The site on the molybdopterin synthase sulfur carrier subunit posed a problem of mixed chemistry: leucines and alanines on its helices lay among aspartates, glutamates and a few arginines. An antibody Fv had to cover nonpolar surface while accommodating charged groups that are costly to remove from water.

Target sequence: MNVRYFAAARAAAGVDEERFELPAGSTVESLLAAVLDVERPGPPAGTPPLDRILARSSFLLNEVAVRDRTTVLAAGDVVDVLPPFAGG

Starting Fv: VH: QVQLVQSGAEVKKPGASVKVSCKASGYEFSFYYMNWMRQAPGQGLEWMGWIDPRNGVTKYADKFQGRVTFTLDTSISTAYMELSRLRSDDTAVYYCARGHYHSYRLKYWGQGTLVTVSS VL: DVVMTQSPLSLPVTLGQPASISCRSSQSLVNSNGKTLLHWYLQKPGQSPQLLIYKVSNRASGVPDRFSGSGSGTDFTLKISRVEAEDVGVYYCMQATHLPPTFGQGTKLEIK

Predicted complex (target, then binder):
């Protein structure tokens, strides 16, 4: 499955998109753990660390809002990481 | 900056219990396991178990099952390890360490807490 | 439980010379996803352990490039290309492919 990063999440992740291979039955929550398992350069000045951003973010699964992070994923799914906007 | 700050050294008698705290800061507490290890004087590292802050689920190494309890206070980002029915061979430095959910690597460690069990 | 066996247990080294530490597991450390969860830690005198290498060959942030890891299956090696005084301490391998995670016995590196 692919993860697409937007705004501050893109800055903290250091990439626009990443591919992850996870076991069958994996959830959005287990995908976030895999995202945080990647060692990354520190975030740019003024950008919070990725784990702080993810805690406050919303997510789309194949362009549909994720209501519950226990939602099960399939191979080929696309997850968008949408941090809150400034002022928020 | 990620920090794990543990409670101070303790001296206990055989049969007593000890509770060691580990206060976390600088990261999202709910995104990582909190692991506990110990190291007897002059010996190697021994994994005792972990607690998952998302749901409070624990995994204990078999040799500690029934004597160890891990708990959390998420409001202050603090993990606790309690070891009961202490014996002299429980004398060790006890460490907390932050573990990743997928790789289980232990990137950040507390400073260690010496627990001495003697009559 | 998976038994992790390190050799040597004591490693005296001359400053500036290479060092090599072996870690062997009692069973394969490759999981069903093809990943090998073998990590290396250094415990300097009087300090907590610190992560050096994760997943066989990846250096943790801030670890000098004179440290490298290699291996597969059951046999793993940590190498230091040129030993410096700050490298003194006890090196541990840890497997996390199989639960529970288990550590090797440690290798004490000393400057001779």
């Amino acid at each position: 499955m692919n993860v697409r990063y937007f705004a501050a999440a893109r800055a903290a992740a250091g990439v626009d998109e990443e591919r992850f291979e996870l076991p069958a039955g994996s959830t959005v929550e287990s995908l976030l753990a895999a995202v945080l398992d990647v060692e990354r350069p520190g975030p740019p000045a003024g950008t919070p660390p990725l784990d702080r951003i993810l805690a406050r973010s919303s997510f789309l699964l194949n362009e549909v809002a994720v209501r519950d992070r226990t939602t099960v994923l399939a191979a080929g799914d696309v997850v968008d990481v949408l941090p809150p906007f400034a002022g928020g | 900056q990620v920090q794990l700050v543990q409670s101070g050294a303790e001296v206990k008698k055989p049969g007593a219990s000890v509770k060691v705290s580990c206060k976390a800061s600088g990261y999202e507490f709910s995104f990582y396991y909190m692991n506990w290890m110990r190291q007897a004087p002059g010996q190697g590292l021994e994994w005792m178990g972990w607690i998952d802050p998302r749901n409070g689920v624990t995994k204990y190494a078999d040799k500690f099952q029934g004597r160890v309890t891990f708990t959390l206070d998420t409001s202050i980002s603090t993990a606790y390890m309690e070891l009961s029915r202490l014996r002299s061979d429980d004398t060790a430095v006890y460490y907390c360490a932050r573990g990743h959910y997928h790789s289980y690597r232990l990137k950040y460690w507390g400073q260690g807490t010496l627990v001495t069990v003697s009559s | 439980d998976v038994v992790m066996t390190q050799s040597p247990l004591s490693l005296p080294v001359t400053l500036g010379q290479p060092a090599s530490i072996s870690c062997r597991s009692s069973q394969s450390l490759v999981n069903s996803n093809g990943k090998t969860l073998l990590h290396w830690y250094l415990q300097k005198p009087g300090q907590s352990p610190q992560l050096l290498i994760y997943k066989v060959s990846n250096r943790a942030s801030g670890v000098p490039d004179r440290f490298s890891g290699s291996g597969s299956g059951t046999d793993f090696t940590l190498k230091i290309s040129r030993v410096e005084a700050e490298d003194v301490g006890v090196y541990y391998c840890m497997q996390a492919t199989h639960l529970p995670p288990t550590f090797g016995q440690g290798t004490k590196l000393e400057i001779k």

All structures and outcomes were computed rather than measured, so every effect on binding should be read as a prediction. Residues were numbered sequentially along each chain, not by an antibody convention.

In the starting model, CDR-H1 lay against target L36 and the helix spanning target D51 to A55, while CDR-H2 reached target E29. CDR-H3 followed the target from S30 to E39, with the light chain adding contacts at target D37 and E39.

Round 1 changed heavy-chain H to V at position 102, in CDR-H3, and the variant outperformed the start in silico. Histidine had hydrogen-bonded to the backbone of target S30 and A34 and rested against A33, A34 and D37. Valine gave up the hydrogen bonds but stayed against target A33 and D37, suggesting that a compact nonpolar side chain suited this alanine-rich surface. This became the working design.

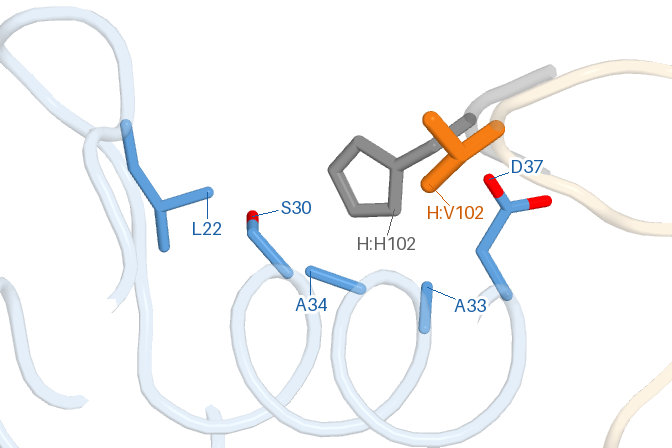
Heavy-chain H to V at position 102 near target S30, A33, A34 and D37, with the old side chain gray, the new one orange and target residues blue. Each close-up shows one of several predicted models, with close polar atoms joined by dashes; the text counts only contacts that most of the models share.

Round 2 combined heavy-chain F to N at position 31 with light-chain Y to G at position 54, and was predicted to destabilize the complex severely. The CDR-H1 phenylalanine had nestled among target L32, L36, D51, L54 and A55, and the framework tyrosine had leaned on target E39. The variant could not be placed reliably, and the loss of either ring might have been responsible.

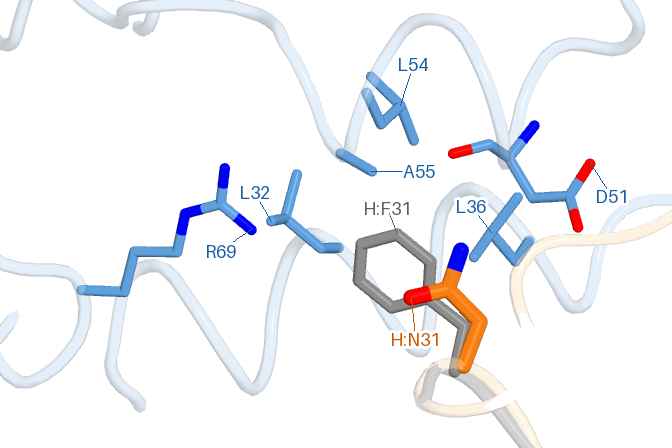
Heavy-chain F to N at position 31, overlaid on the earlier pose, with target L32, L36, L54 and A55.

In round 3, heavy-chain R to I at position 54 and H to R at position 100 underperformed by a wide margin in silico. The original CDR-H2 arginine had formed a salt bridge with target E29, which isoleucine cannot make, and the CDR-H3 histidine had hydrogen-bonded to the backbone of target L36. No dependable binding geometry emerged, and the two effects could not be separated.

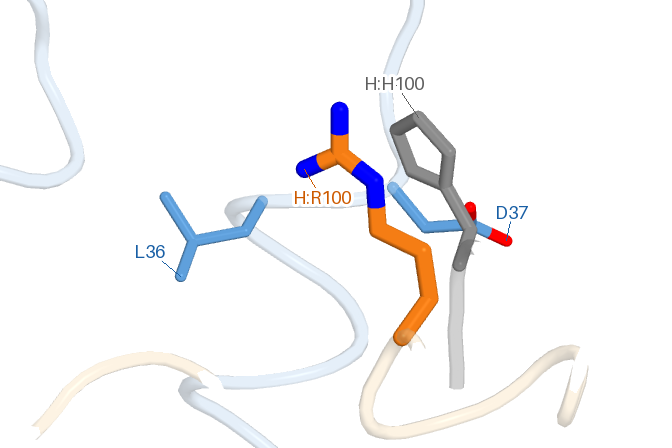
Heavy-chain H to R at position 100 beside target L36 and D37.

For round 4, heavy-chain F to G at position 31 accompanied light-chain S to E at position 61, and strong destabilization was predicted. The new contacts were uncertain. Glycine removed the ring from the target's leucine patch, while glutamate, replacing a CDR-L2 serine that had grazed target E39, may have added charge repulsion.

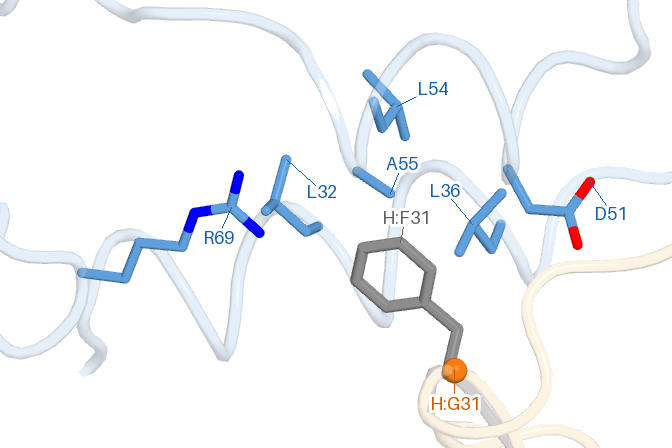
Heavy-chain F to G at position 31, overlaid on the earlier pose, with target L32, L36, L54 and A55.

Round 5 tested heavy-chain Y to G at position 32 alone, which greatly underperformed in silico. This CDR-H1 tyrosine had only brushed target L36 and D51, yet without it the Fv had no well-defined placement. Such light contacts did not explain the result; the ring may have supported neighboring residues, or glycine may have loosened the loop.

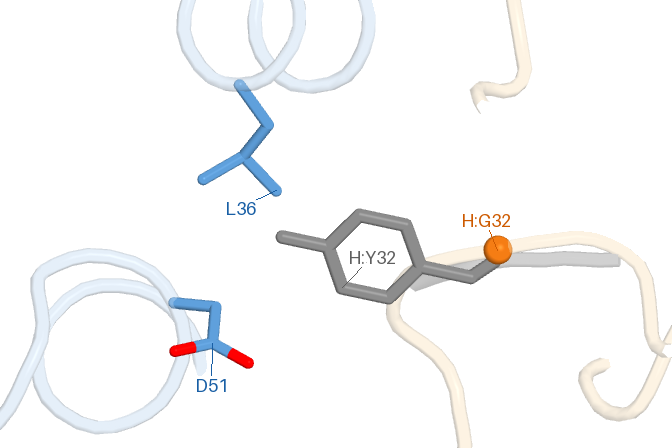
Heavy-chain Y to G at position 32, overlaid on the earlier pose, with target L36 and D51.

Heavy-chain F to L at position 31 and S to D at position 103, paired in round 6, were predicted to be strongly destabilizing. The CDR-H3 serine had hydrogen-bonded to target D37 through both backbone and side chain, so aspartate plausibly set like charges together. Leucine remained hydrophobic but may have covered the phenylalanine's patch less fully. The model was too uncertain to confirm either idea.

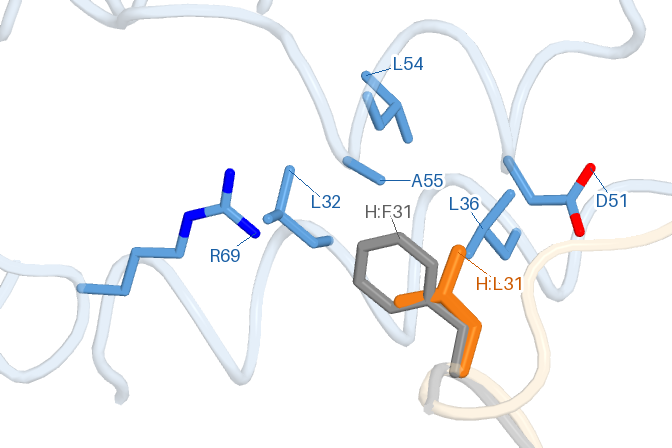
Heavy-chain F to L at position 31, overlaid on the earlier pose, with target L32, L36, L54 and A55.

Round 7 introduced heavy-chain F to Y at position 31 and V to Y at position 102, and sharply underperformed in silico. The first mutation added a hydroxyl to the ring facing the target leucines, and the second added bulk where valine had met target A33 and D37. Either could have spoiled the fit, but no trustworthy arrangement was obtained.

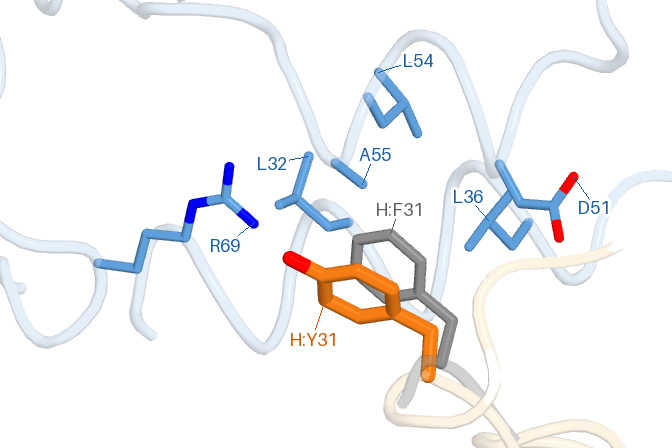
Heavy-chain F to Y at position 31, overlaid on the earlier pose, with target L32, L36, L54 and A55.

Round 8 made heavy-chain R to K mutations at positions 54 and 105, which together were predicted to stabilize the complex. Heavy-chain K54 kept the salt bridge to target E29 with less packing. In CDR-H3, K105 kept the bridge to target E39 and the hydrogen bond to the backbone of target D37, but lost the packing and ion pair with D37. Heavy-chain Y32 gained a hydrogen bond to target D51. Neither lysine could be credited alone from this round, and both entered the working design.

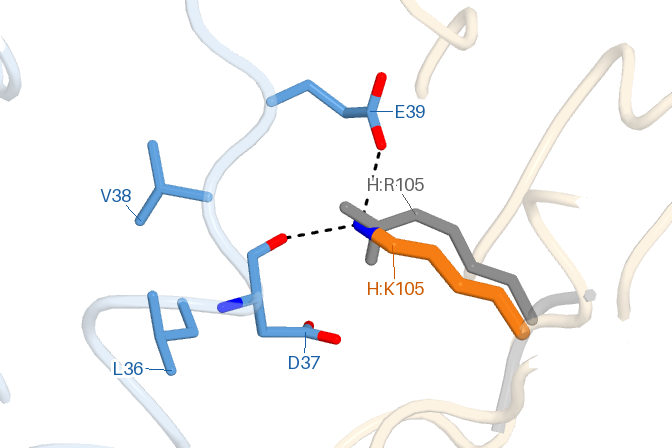
Heavy-chain R to K at position 105 beside target D37, V38 and E39.

In round 9, heavy-chain Y to A at position 32 with light-chain S to R at position 61 greatly underperformed in silico. The tyrosine had been packed against and hydrogen-bonded to target D51, and the serine backbone had bonded to target E39. The variant's position was unresolved. The result fitted a need for the ring, as in round 5, although the bulky arginine could also have contributed.

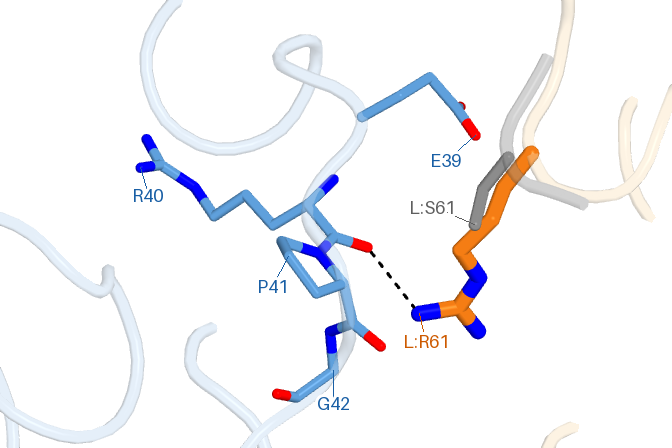
Light-chain S to R at position 61 near target E39, R40, P41 and G42.

Round 10 paired heavy-chain F to V at position 31 with K to G at position 54, giving a large predicted destabilization. Valine was probably too short to span target L36, D51, L54 and A55 as the ring had, and glycine offered no charge to target E29. New contacts could not be assigned.

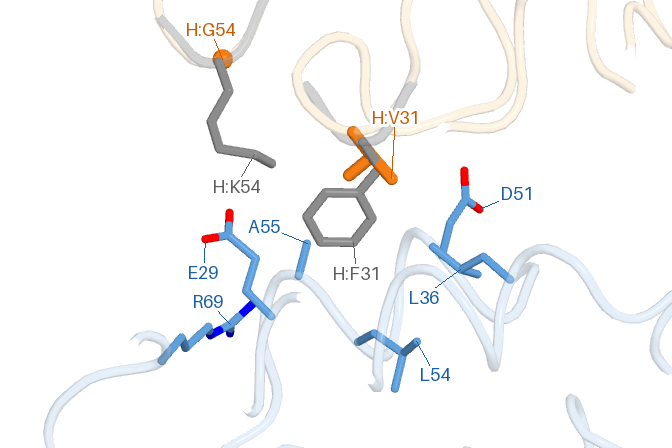
Heavy-chain F to V at position 31 and K to G at position 54, overlaid on the earlier pose, with target E29, L36, L54 and A55.

With heavy-chain V to R at position 102 and light-chain A to R at position 60, round 11 underperformed in silico. Heavy-chain R102 still lay against target A33 and A34 but lost valine's contact with D37, and the bond from heavy-chain Y32 to target D51 disappeared. Light-chain position 60, in CDR-L2, only skimmed target E39 before and after. Neither arginine formed a salt bridge, so the added charge apparently brought little in return.

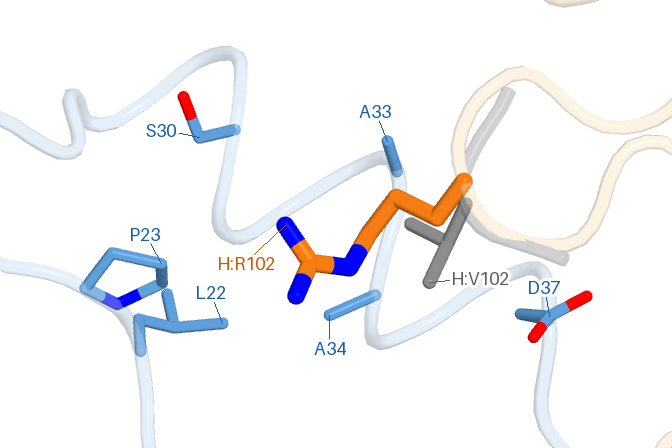
Heavy-chain V to R at position 102 near target A33, A34 and D37.

Round 12 changed heavy-chain E to W at position 28 and F to G at position 31, and was predicted to destabilize the complex greatly. The CDR-H1 glutamate had paired with target R52, bonded through its backbone to target D51 and contacted target A55. Removing both its charge and the nearby phenyl ring probably undermined the loop's hold on this helix, and no credible placement remained.

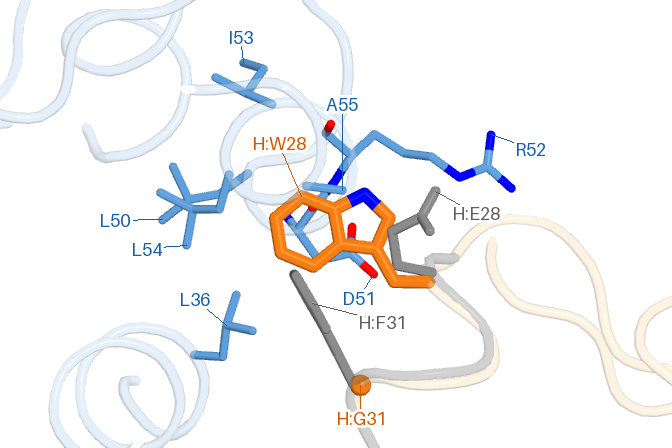
Heavy-chain E to W at position 28 and F to G at position 31, overlaid on the earlier pose, with target L36, D51, R52 and A55.

Round 13 reverted heavy-chain K to R at position 54 and underperformed the working design in silico. Both residues bridged to target E29, so that contact did not explain the difference, though heavy-chain Y32 again lost its bond to target D51. This single mutation indicated a preference for lysine, at least alongside heavy-chain K105.

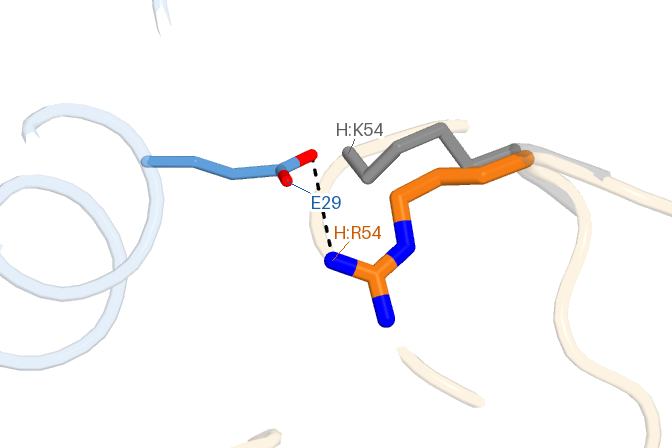
Heavy-chain K to R at position 54 opposite target E29.

Heavy-chain Y to N at position 101, in round 14, was predicted to destabilize the complex. The CDR-H3 tyrosine had rested on target A33, which asparagine scarcely reached, and the bond between heavy-chain Y32 and target D51 was lost. Whether either loss caused the decline was unclear.

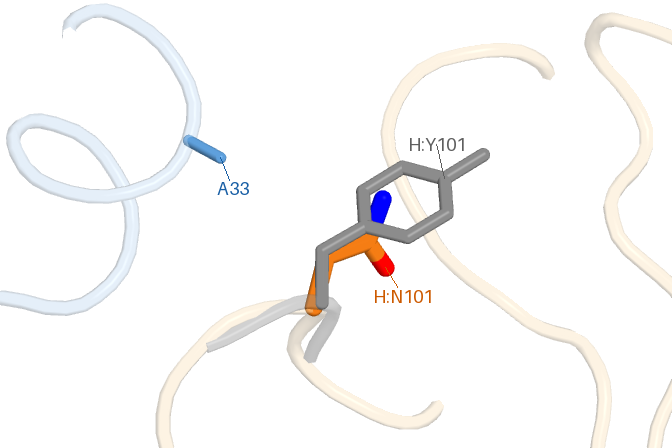
Heavy-chain Y to N at position 101 beside target A33.

Round 15 combined heavy-chain Y to K at position 101 with K to R at position 105, and outperformed the working design in silico. Arginine lay against and formed salt bridges with both target D37 and E39, retaining the bond to the D37 backbone. Heavy-chain K101 hardly met target A33, and hydrogen bonds from heavy-chain Y32 to target D51 and light-chain S61 to target E39 were lost. The broader reach of the guanidinium group, extra positive charge near an acidic surface, or both may have outweighed these losses. Both mutations were kept.

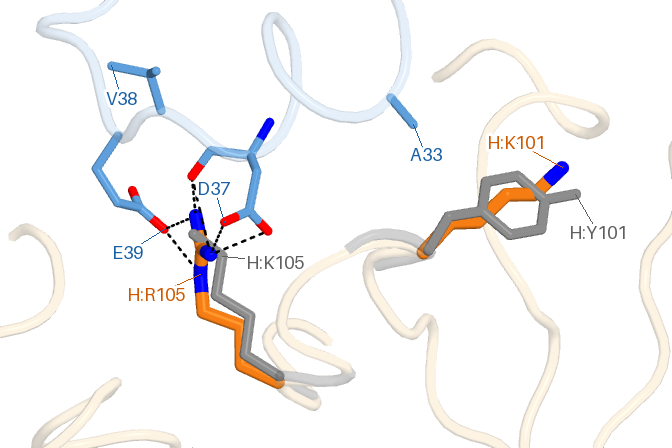
Heavy-chain Y to K at position 101 and K to R at position 105 with target A33, D37 and E39.

The round 15 variant was the best overall and far outperformed the start in silico. It differed from the start by heavy-chain K54, K101 and V102, and its interface was modeled with confidence.

Final Fv: VH: QVQLVQSGAEVKKPGASVKVSCKASGYEFSFYYMNWMRQAPGQGLEWMGWIDPKNGVTKYADKFQGRVTFTLDTSISTAYMELSRLRSDDTAVYYCARGHKVSYRLKYWGQGTLVTVSS VL: DVVMTQSPLSLPVTLGQPASISCRSSQSLVNSNGKTLLHWYLQKPGQSPQLLIYKVSNRASGVPDRFSGSGSGTDFTLKISRVEAEDVGVYYCMQATHLPPTFGQGTKLEIK

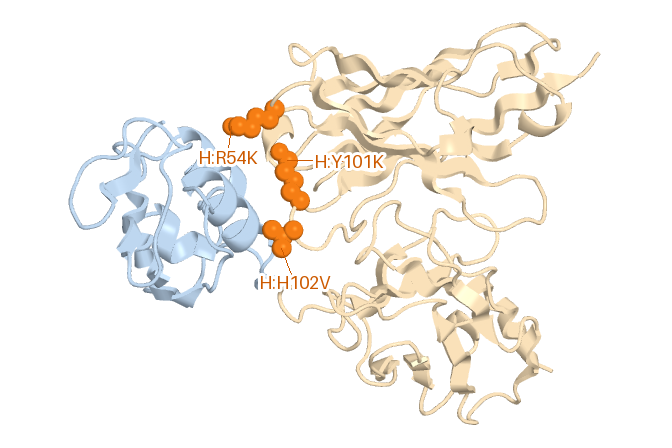
The final complex, with the target pale blue, the binder pale orange and side chains that differ from the start as orange spheres.

Overall, the predictions favored an aromatic anchor accompanied by matched charges. Heavy-chain F31 covered target L32, L36, L54 and A55, with heavy-chain Y32 beside it, and compact heavy-chain V102 sat on target A33. Heavy-chain K54 paired with target E29, and heavy-chain E28 with target R52. Target D37 and E39 were met by basic heavy-chain R105 and K107 and light-chain K55, assisted by the hydroxyl of heavy-chain S103 and the ring of light-chain Y54. Heavy-chain H100 bonded to the backbone of target L36.

The models disfavored glycine at heavy-chain position 32 and asparagine at heavy-chain position 101. Every variant replacing heavy-chain F31 also fared far worse, although each carried a second mutation. With the same caveat, the predictions argued against bulky residues at heavy-chain position 102, uncharged ones at heavy-chain position 54, and acidic side chains facing target D37 or E39.